# A three-helix minibinder for a DNA repair methyltransferase

The target, methylated-DNA--protein-cysteine methyltransferase from Clavispora lusitaniae: MKVYYWYVGSELFEGLAGCDSDGTLVYLSLGQWQFLVDVVKRDFLPVKRNHELLAGHPDKQSDGTKETLALLSEILGNPANIDRIGRKIRLRYIFGTSFQRKVWDTLMTIKMGETLTYSEVAARAGGKKGASRAAGHACGANRIALLVPCHRVVSSAGALTGYRWGIDVKRQLLDTERQAAKKGL

The starting 69-residue binder: QNEEDEKVLFEYIFNKLEEKFDDVDEFYDKFEKKFKKEFKKNFGDNFELTLDVAEKQAKEFKKIIEKEQ

The site spans three target patches: Arg42 to Arg49, Gly96 to Gln100, and Lys128 to Arg143. The binder's first helix reaches all three, its second lies by target Arg133, and its third meets target Arg49.

All structures and binding effects described here are computed, not measured. Each variant adds mutations to the parent, the best binder so far, and is compared with it.

## The Arg49 loop, the His137 helix and the ground between

True or false: Tyr28Phe + Leu51Glu changes predicted binding very little.

False; predicted binding deteriorates. In the parent, binder Tyr28 in helix 2 has no lasting contact, and Leu51 in helix 3 rests against target Arg49. Glutamate could pair with that arginine, but the variant cannot be placed reliably, so its contacts offer no explanation.

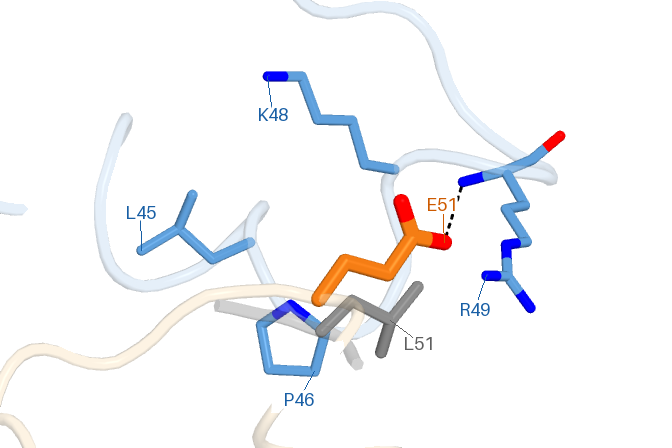
Leu51Glu by target Leu45, Pro46, Lys48 and Arg49, with the old side chain gray, the new one orange and target residues blue. These views use one predicted model apiece and draw its polar contacts as dashes; the description keeps to bonds found in a majority of the models.

Does Glu6Lys + Tyr28Phe + Glu38Asp impair modelled binding?

No; it stays about the same. Binder positions 6 and 38 remain clear of the target. Phe28, lacking tyrosine's hydroxyl, settles against target Arg133 and His137, and the binder's Phe21 backbone gains a hydrogen bond to target Lys128, all without a net benefit. The parent is kept.

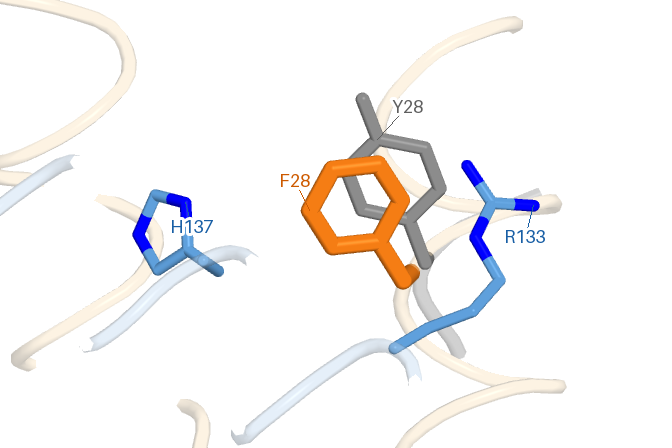
Tyr28Phe beside target Arg133 and His137.

Does Asn15Thr + Tyr28Gln give better predicted affinity than the parent has?

No, poorer affinity, with an uncertain pose. Binder Asn15 in helix 1 touches target Thr97 and hydrogen-bonds to Gln100. The shorter threonine may not reach as far, though losing the ring at 28 could also matter.

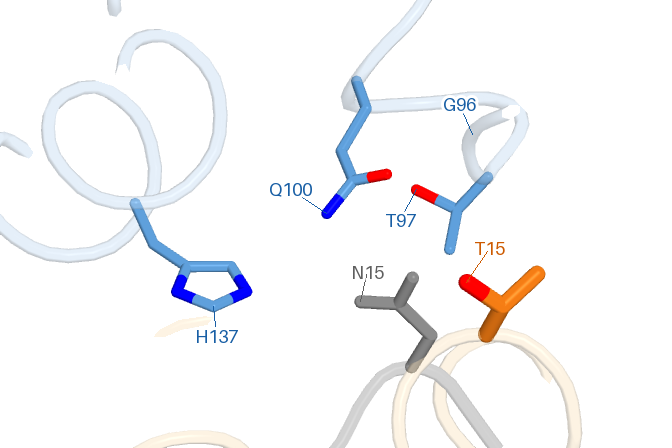
Asn15Thr near target Gly96, Thr97, Gln100 and His137.

Does Phe14Leu + Asp25Glu + Tyr28Phe sacrifice computed binding strength?

No, computed strength improves, and this variant becomes the parent. Binder position 14 moves from target His137 to Thr97, and position 25 trades its salt bridge with target Arg133 for contact with Phe99. Phe28 now lies on target Arg133, Ala134 and His137. Binder Glu11 gives up target Arg143 and hydrogen-bonds to Gln100 and His137. The smaller leucine may let the helices reseat, but no single mutation can take the credit.

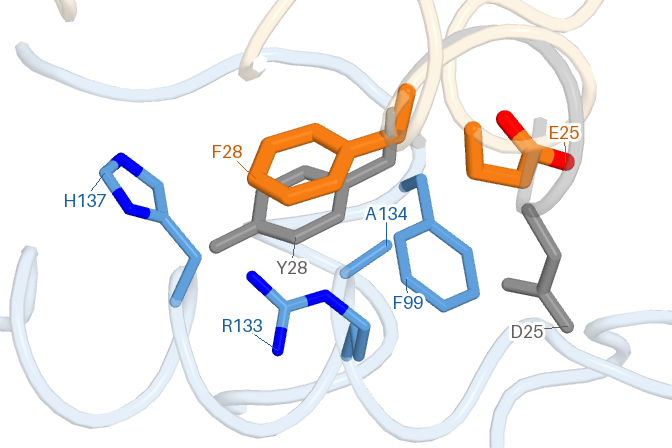
Asp25Glu and Tyr28Phe with target Phe99, Arg133, Ala134 and His137, the old binder laid onto the new pose.

## Along the first two helices

Is Glu4Leu + Glu11Met + Leu49Met a predicted help, a hindrance, or neither?

A large hindrance, leaving no dependable pose. In the parent, binder Glu4 touches target Arg42 near the like-charged Asp43, and the loop residue Leu49 touches target Leu45. Methionine cannot reproduce Glu11's hydrogen bonds to target Gln100 and His137, a plausible cause among the three changes.

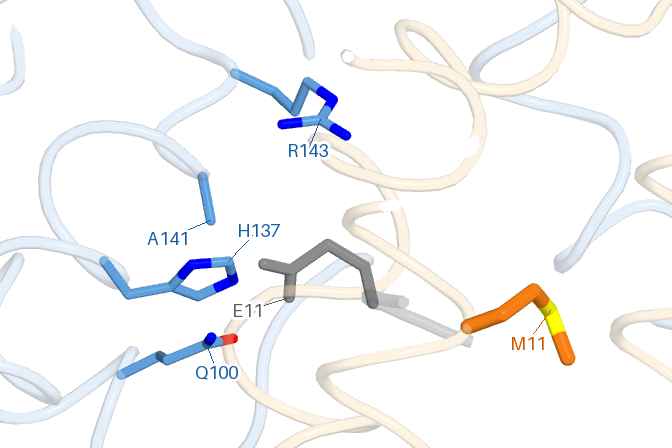
Glu11Met near target Gln100, His137, Ala141 and Arg143, the variant laid onto the parent's pose.

True or false: Glu25Trp + Phe28Ser + Asp29Glu makes little difference to modelled binding.

False; it deteriorates sharply, and the binder's placement becomes doubtful. Three helix 2 contacts are disturbed together. A bulky tryptophan replaces the residue against target Phe99, serine removes the ring covering Ala134 and His137, and the acid paired with Arg133 grows longer. Losing the ring is a likely contributor.

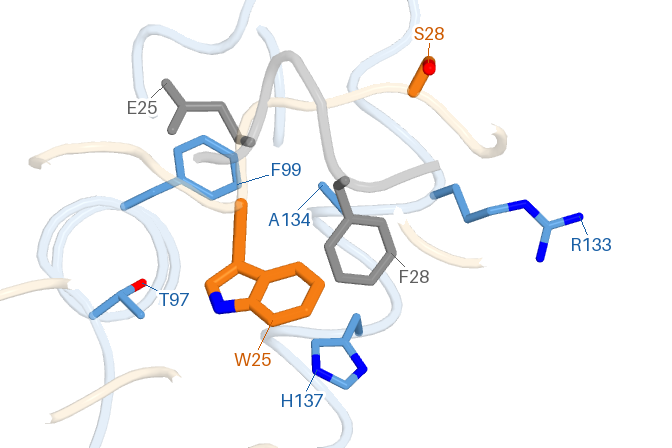
Glu25Trp and Phe28Ser among target Thr97, Phe99, Arg133, Ala134 and His137.

Is Val8Glu + Leu51Phe expected to impair binding?

Yes, severely, and no convincing complex emerges. Binder Val8 sits against target Pro46, a nonpolar surface that probably suits a charge poorly. Phenylalanine also adds bulk where Leu51 meets target Arg49, so either mutation could be responsible.

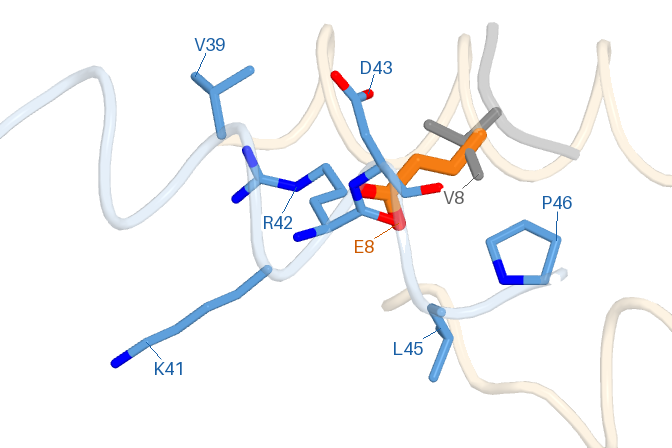
Val8Glu near target Arg42, Asp43, Leu45 and Pro46, the variant laid onto the parent's pose.

## Around Ser98 and Arg49

Does Glu18Asp + Leu51Glu bring better computed affinity?

Yes, far better, and both mutations pass into the new parent. Binder Glu18 in helix 1 already hydrogen-bonds to the backbone of target Ser98. The shorter Asp18 keeps that bond and adds one to the serine's side chain, as aspartates often do at the start of a helix. Glu51 adds a salt bridge to its contact with target Arg49, and binder Asn15 bonds to the target's Gly96 backbone. Leu51Glu also appears in the unsuccessful first variant, so either its effect depends on context or Asp18 supplies the gain.

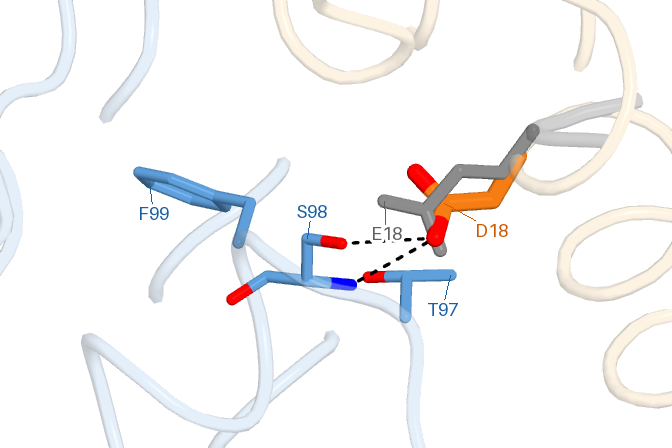
Glu18Asp beside target Thr97, Ser98 and Phe99.

Does Asp18Leu + Glu51Pro sacrifice predicted binding strength?

Yes, a great deal, and the pose becomes unreliable. Leucine's side chain cannot hydrogen-bond to target Ser98, and proline cannot form a salt bridge with target Arg49. Proline may also disturb the binder's third helix.

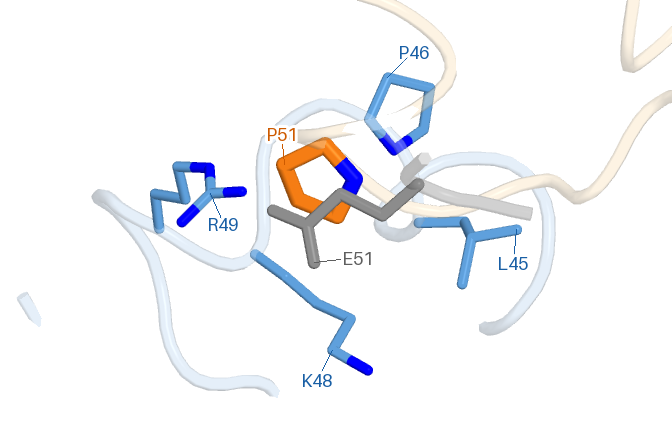
Glu51Pro near target Leu45, Pro46, Lys48 and Arg49, the variant laid onto the parent's pose.

## The surface around Ala134 and His137

What is the computed verdict on Phe10Asn + Phe28Trp: help, hindrance, or neither?

A major hindrance, with no trustworthy pose. In the parent, binder Phe10 in helix 1 and Phe28 both touch target His137. Asparagine removes one ring, while tryptophan may be too large for the space over target Ala134.

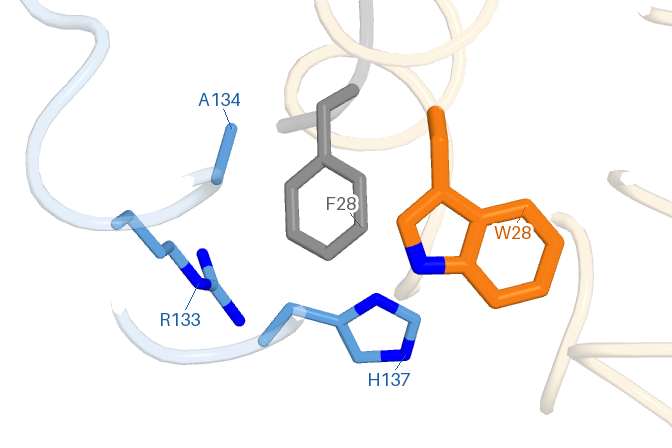
Phe28Trp beside target Arg133, Ala134 and His137.

True or false: Glu4Asp + Phe28Tyr leaves predicted binding nearly unchanged.

False; it falls steeply, and the docking is uncertain. Binder Glu4 only grazes target Val39 and Arg42, so suspicion falls on the hydroxyl added at 28, which may fit poorly against target Arg133, Ala134 and His137.

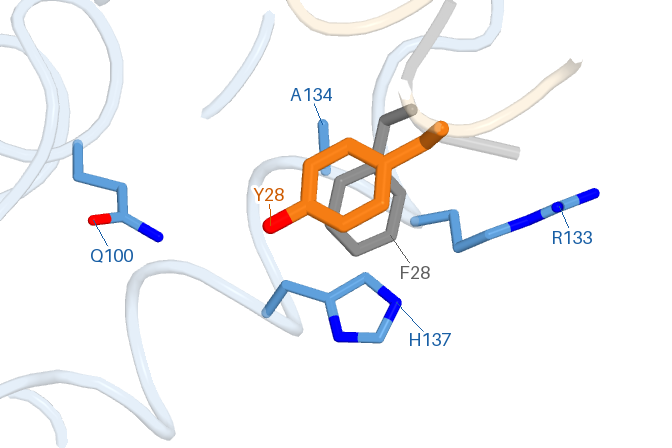
Phe28Tyr near target Gln100, Arg133, Ala134 and His137.

Does Phe28Tyr + Glu51Leu impair computed binding?

Yes, greatly. Both positions revert to their starting residues. Tyr28 hydrogen-bonds to target His137 but loses contact with Arg133, while Leu51 gives up target Arg49 and only brushes Leu45. The new hydrogen bond apparently does not repay these losses. Two large declines now share Phe28Tyr, which points toward phenylalanine here, although neither isolates it.

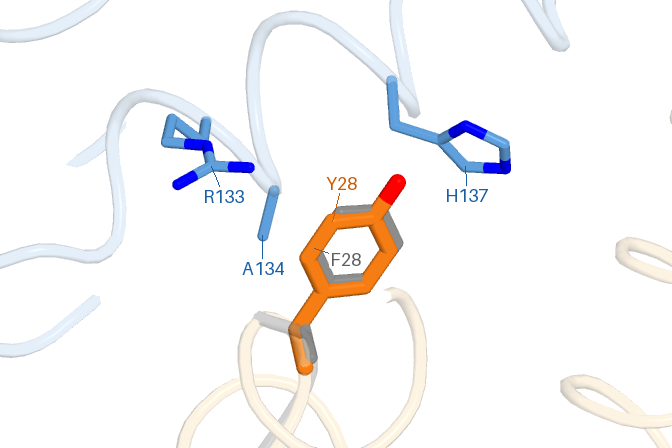
Phe28Tyr beside target Arg133, Ala134 and His137.

## The rim of the interface

Is Lys16Arg + Glu60Lys predicted to give better affinity than the parent has?

Yes, better affinity, making this the new parent. Binder Lys16 in helix 1 has no persistent contact, whereas Arg16 hydrogen-bonds to the backbone of target Pro46 and lies against Arg49 despite their like charges. Binder Val8 and Tyr12 gain contact with target Leu45, while Asn15 loses its bonds to target Gly96 and Thr97. Position 60 in helix 3 stays off the target, so Arg16 is the likelier, though unproven, source.

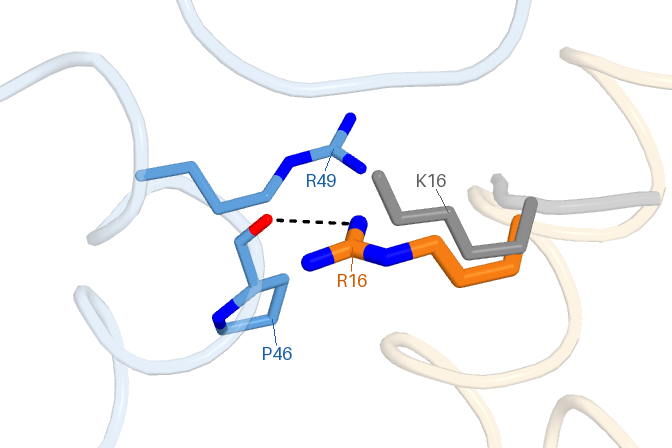
Lys16Arg beside target Pro46 and Arg49.

Does Glu26Lys + Ile65Phe cost modelled binding strength?

Yes, heavily. Binder Glu26 in helix 2 forms a salt bridge with target Lys128, and Lys26 loses that contact, as a charge reversal would suggest. Neighboring Glu25 shifts from target Phe99 to Gly130. Position 65 in helix 3 never touches the target, though a larger residue there could affect the fold.

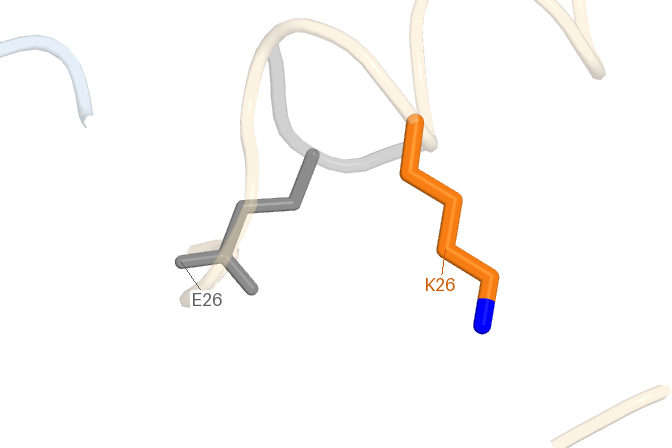
Glu26Lys, with the old binder laid onto the new pose and no target residue close enough to draw.

Would Val24Pro + Lys34Ile be expected to help binding, hinder it, or neither?

It is expected to hinder it badly. Neither helix 2 position holds onto the target in the parent. Pro24 gains contact with target Phe99 and Ile34 gains none, but binder Glu26 no longer rests against target Lys128. Proline may distort this end of the helix, although the contacts hardly explain so large a decline.

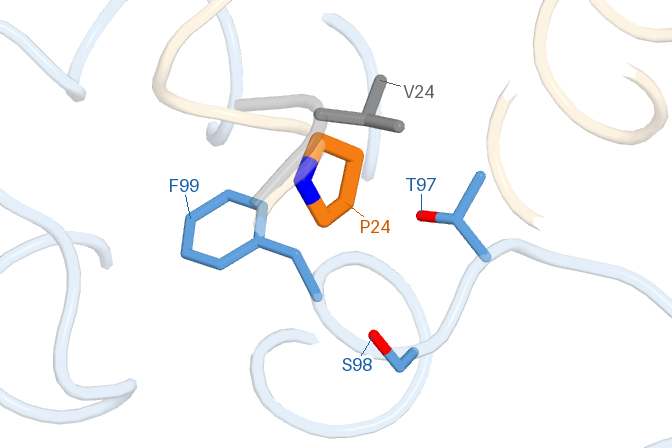
Val24Pro near target Thr97, Ser98 and Phe99.

True or false: Lys7Gln + Thr50Asn has little effect on computed binding.

False; it deteriorates greatly, and the parent stays. Neither original residue has a stable target contact. Gln7 in helix 1 gains a hydrogen bond to target Arg164, and Asn50 in the loop before helix 3 skims target Leu45. These contacts do not account for the loss.

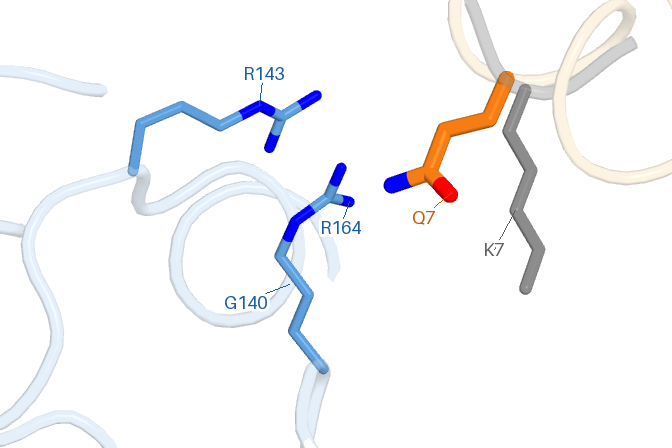
Lys7Gln near target Gly140, Arg143 and Arg164.

## What the target asks of a binder

The best design overall carries Phe14Leu + Lys16Arg + Glu18Asp + Asp25Glu + Tyr28Phe + Leu51Glu + Glu60Lys. It is predicted to bind far better than the starting binder, with a confidently modelled interface.

Its sequence: QNEEDEKVLFEYILNRLDEKFDDVEEFFDKFEKKFKKEFKKNFGDNFELTEDVAEKQAKKFKKIIEKEQ

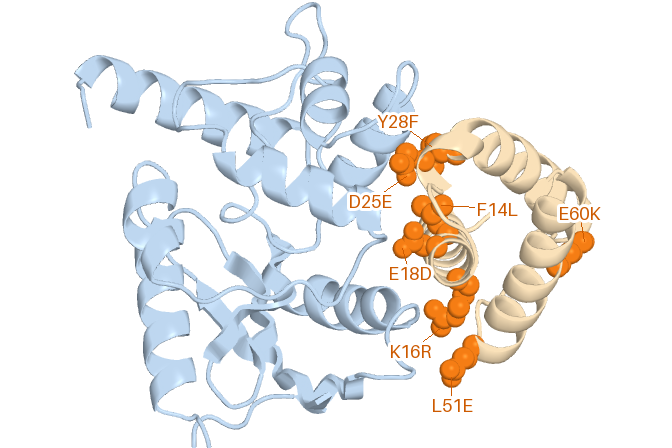
The final complex, with the target pale blue, the binder pale orange and side chains that differ from the start as orange spheres.

Although no mutation is tested alone, the predictions favor a largely nonpolar core. Binder Phe28 covers target Arg133, Ala134 and His137, with Phe10 also on His137 and Leu14 on Thr97. Binder Val8, Tyr12 and Leu49 gather around target Leu45, and Glu25 lies against target Phe99.

They also favor precise polar partners: Glu11 for target Gln100 and His137, the short Asp18 for target Ser98, and Arg16 for the target's Pro46 backbone. Acids suit the basic rim, with binder Glu26 facing target Lys128, Asp29 and Glu32 facing Arg133, and Glu19 facing Arg49. Binder Glu51 is retained, though its bridge to target Arg49 is not among the final contacts.

The predictions argue against swapping Phe28 for smaller, larger or more polar residues, putting a charge at binder position 8, removing the acids at 11, 18 or 26, and placing proline at 24 or 51. An extra contact alone does not ensure better predicted binding.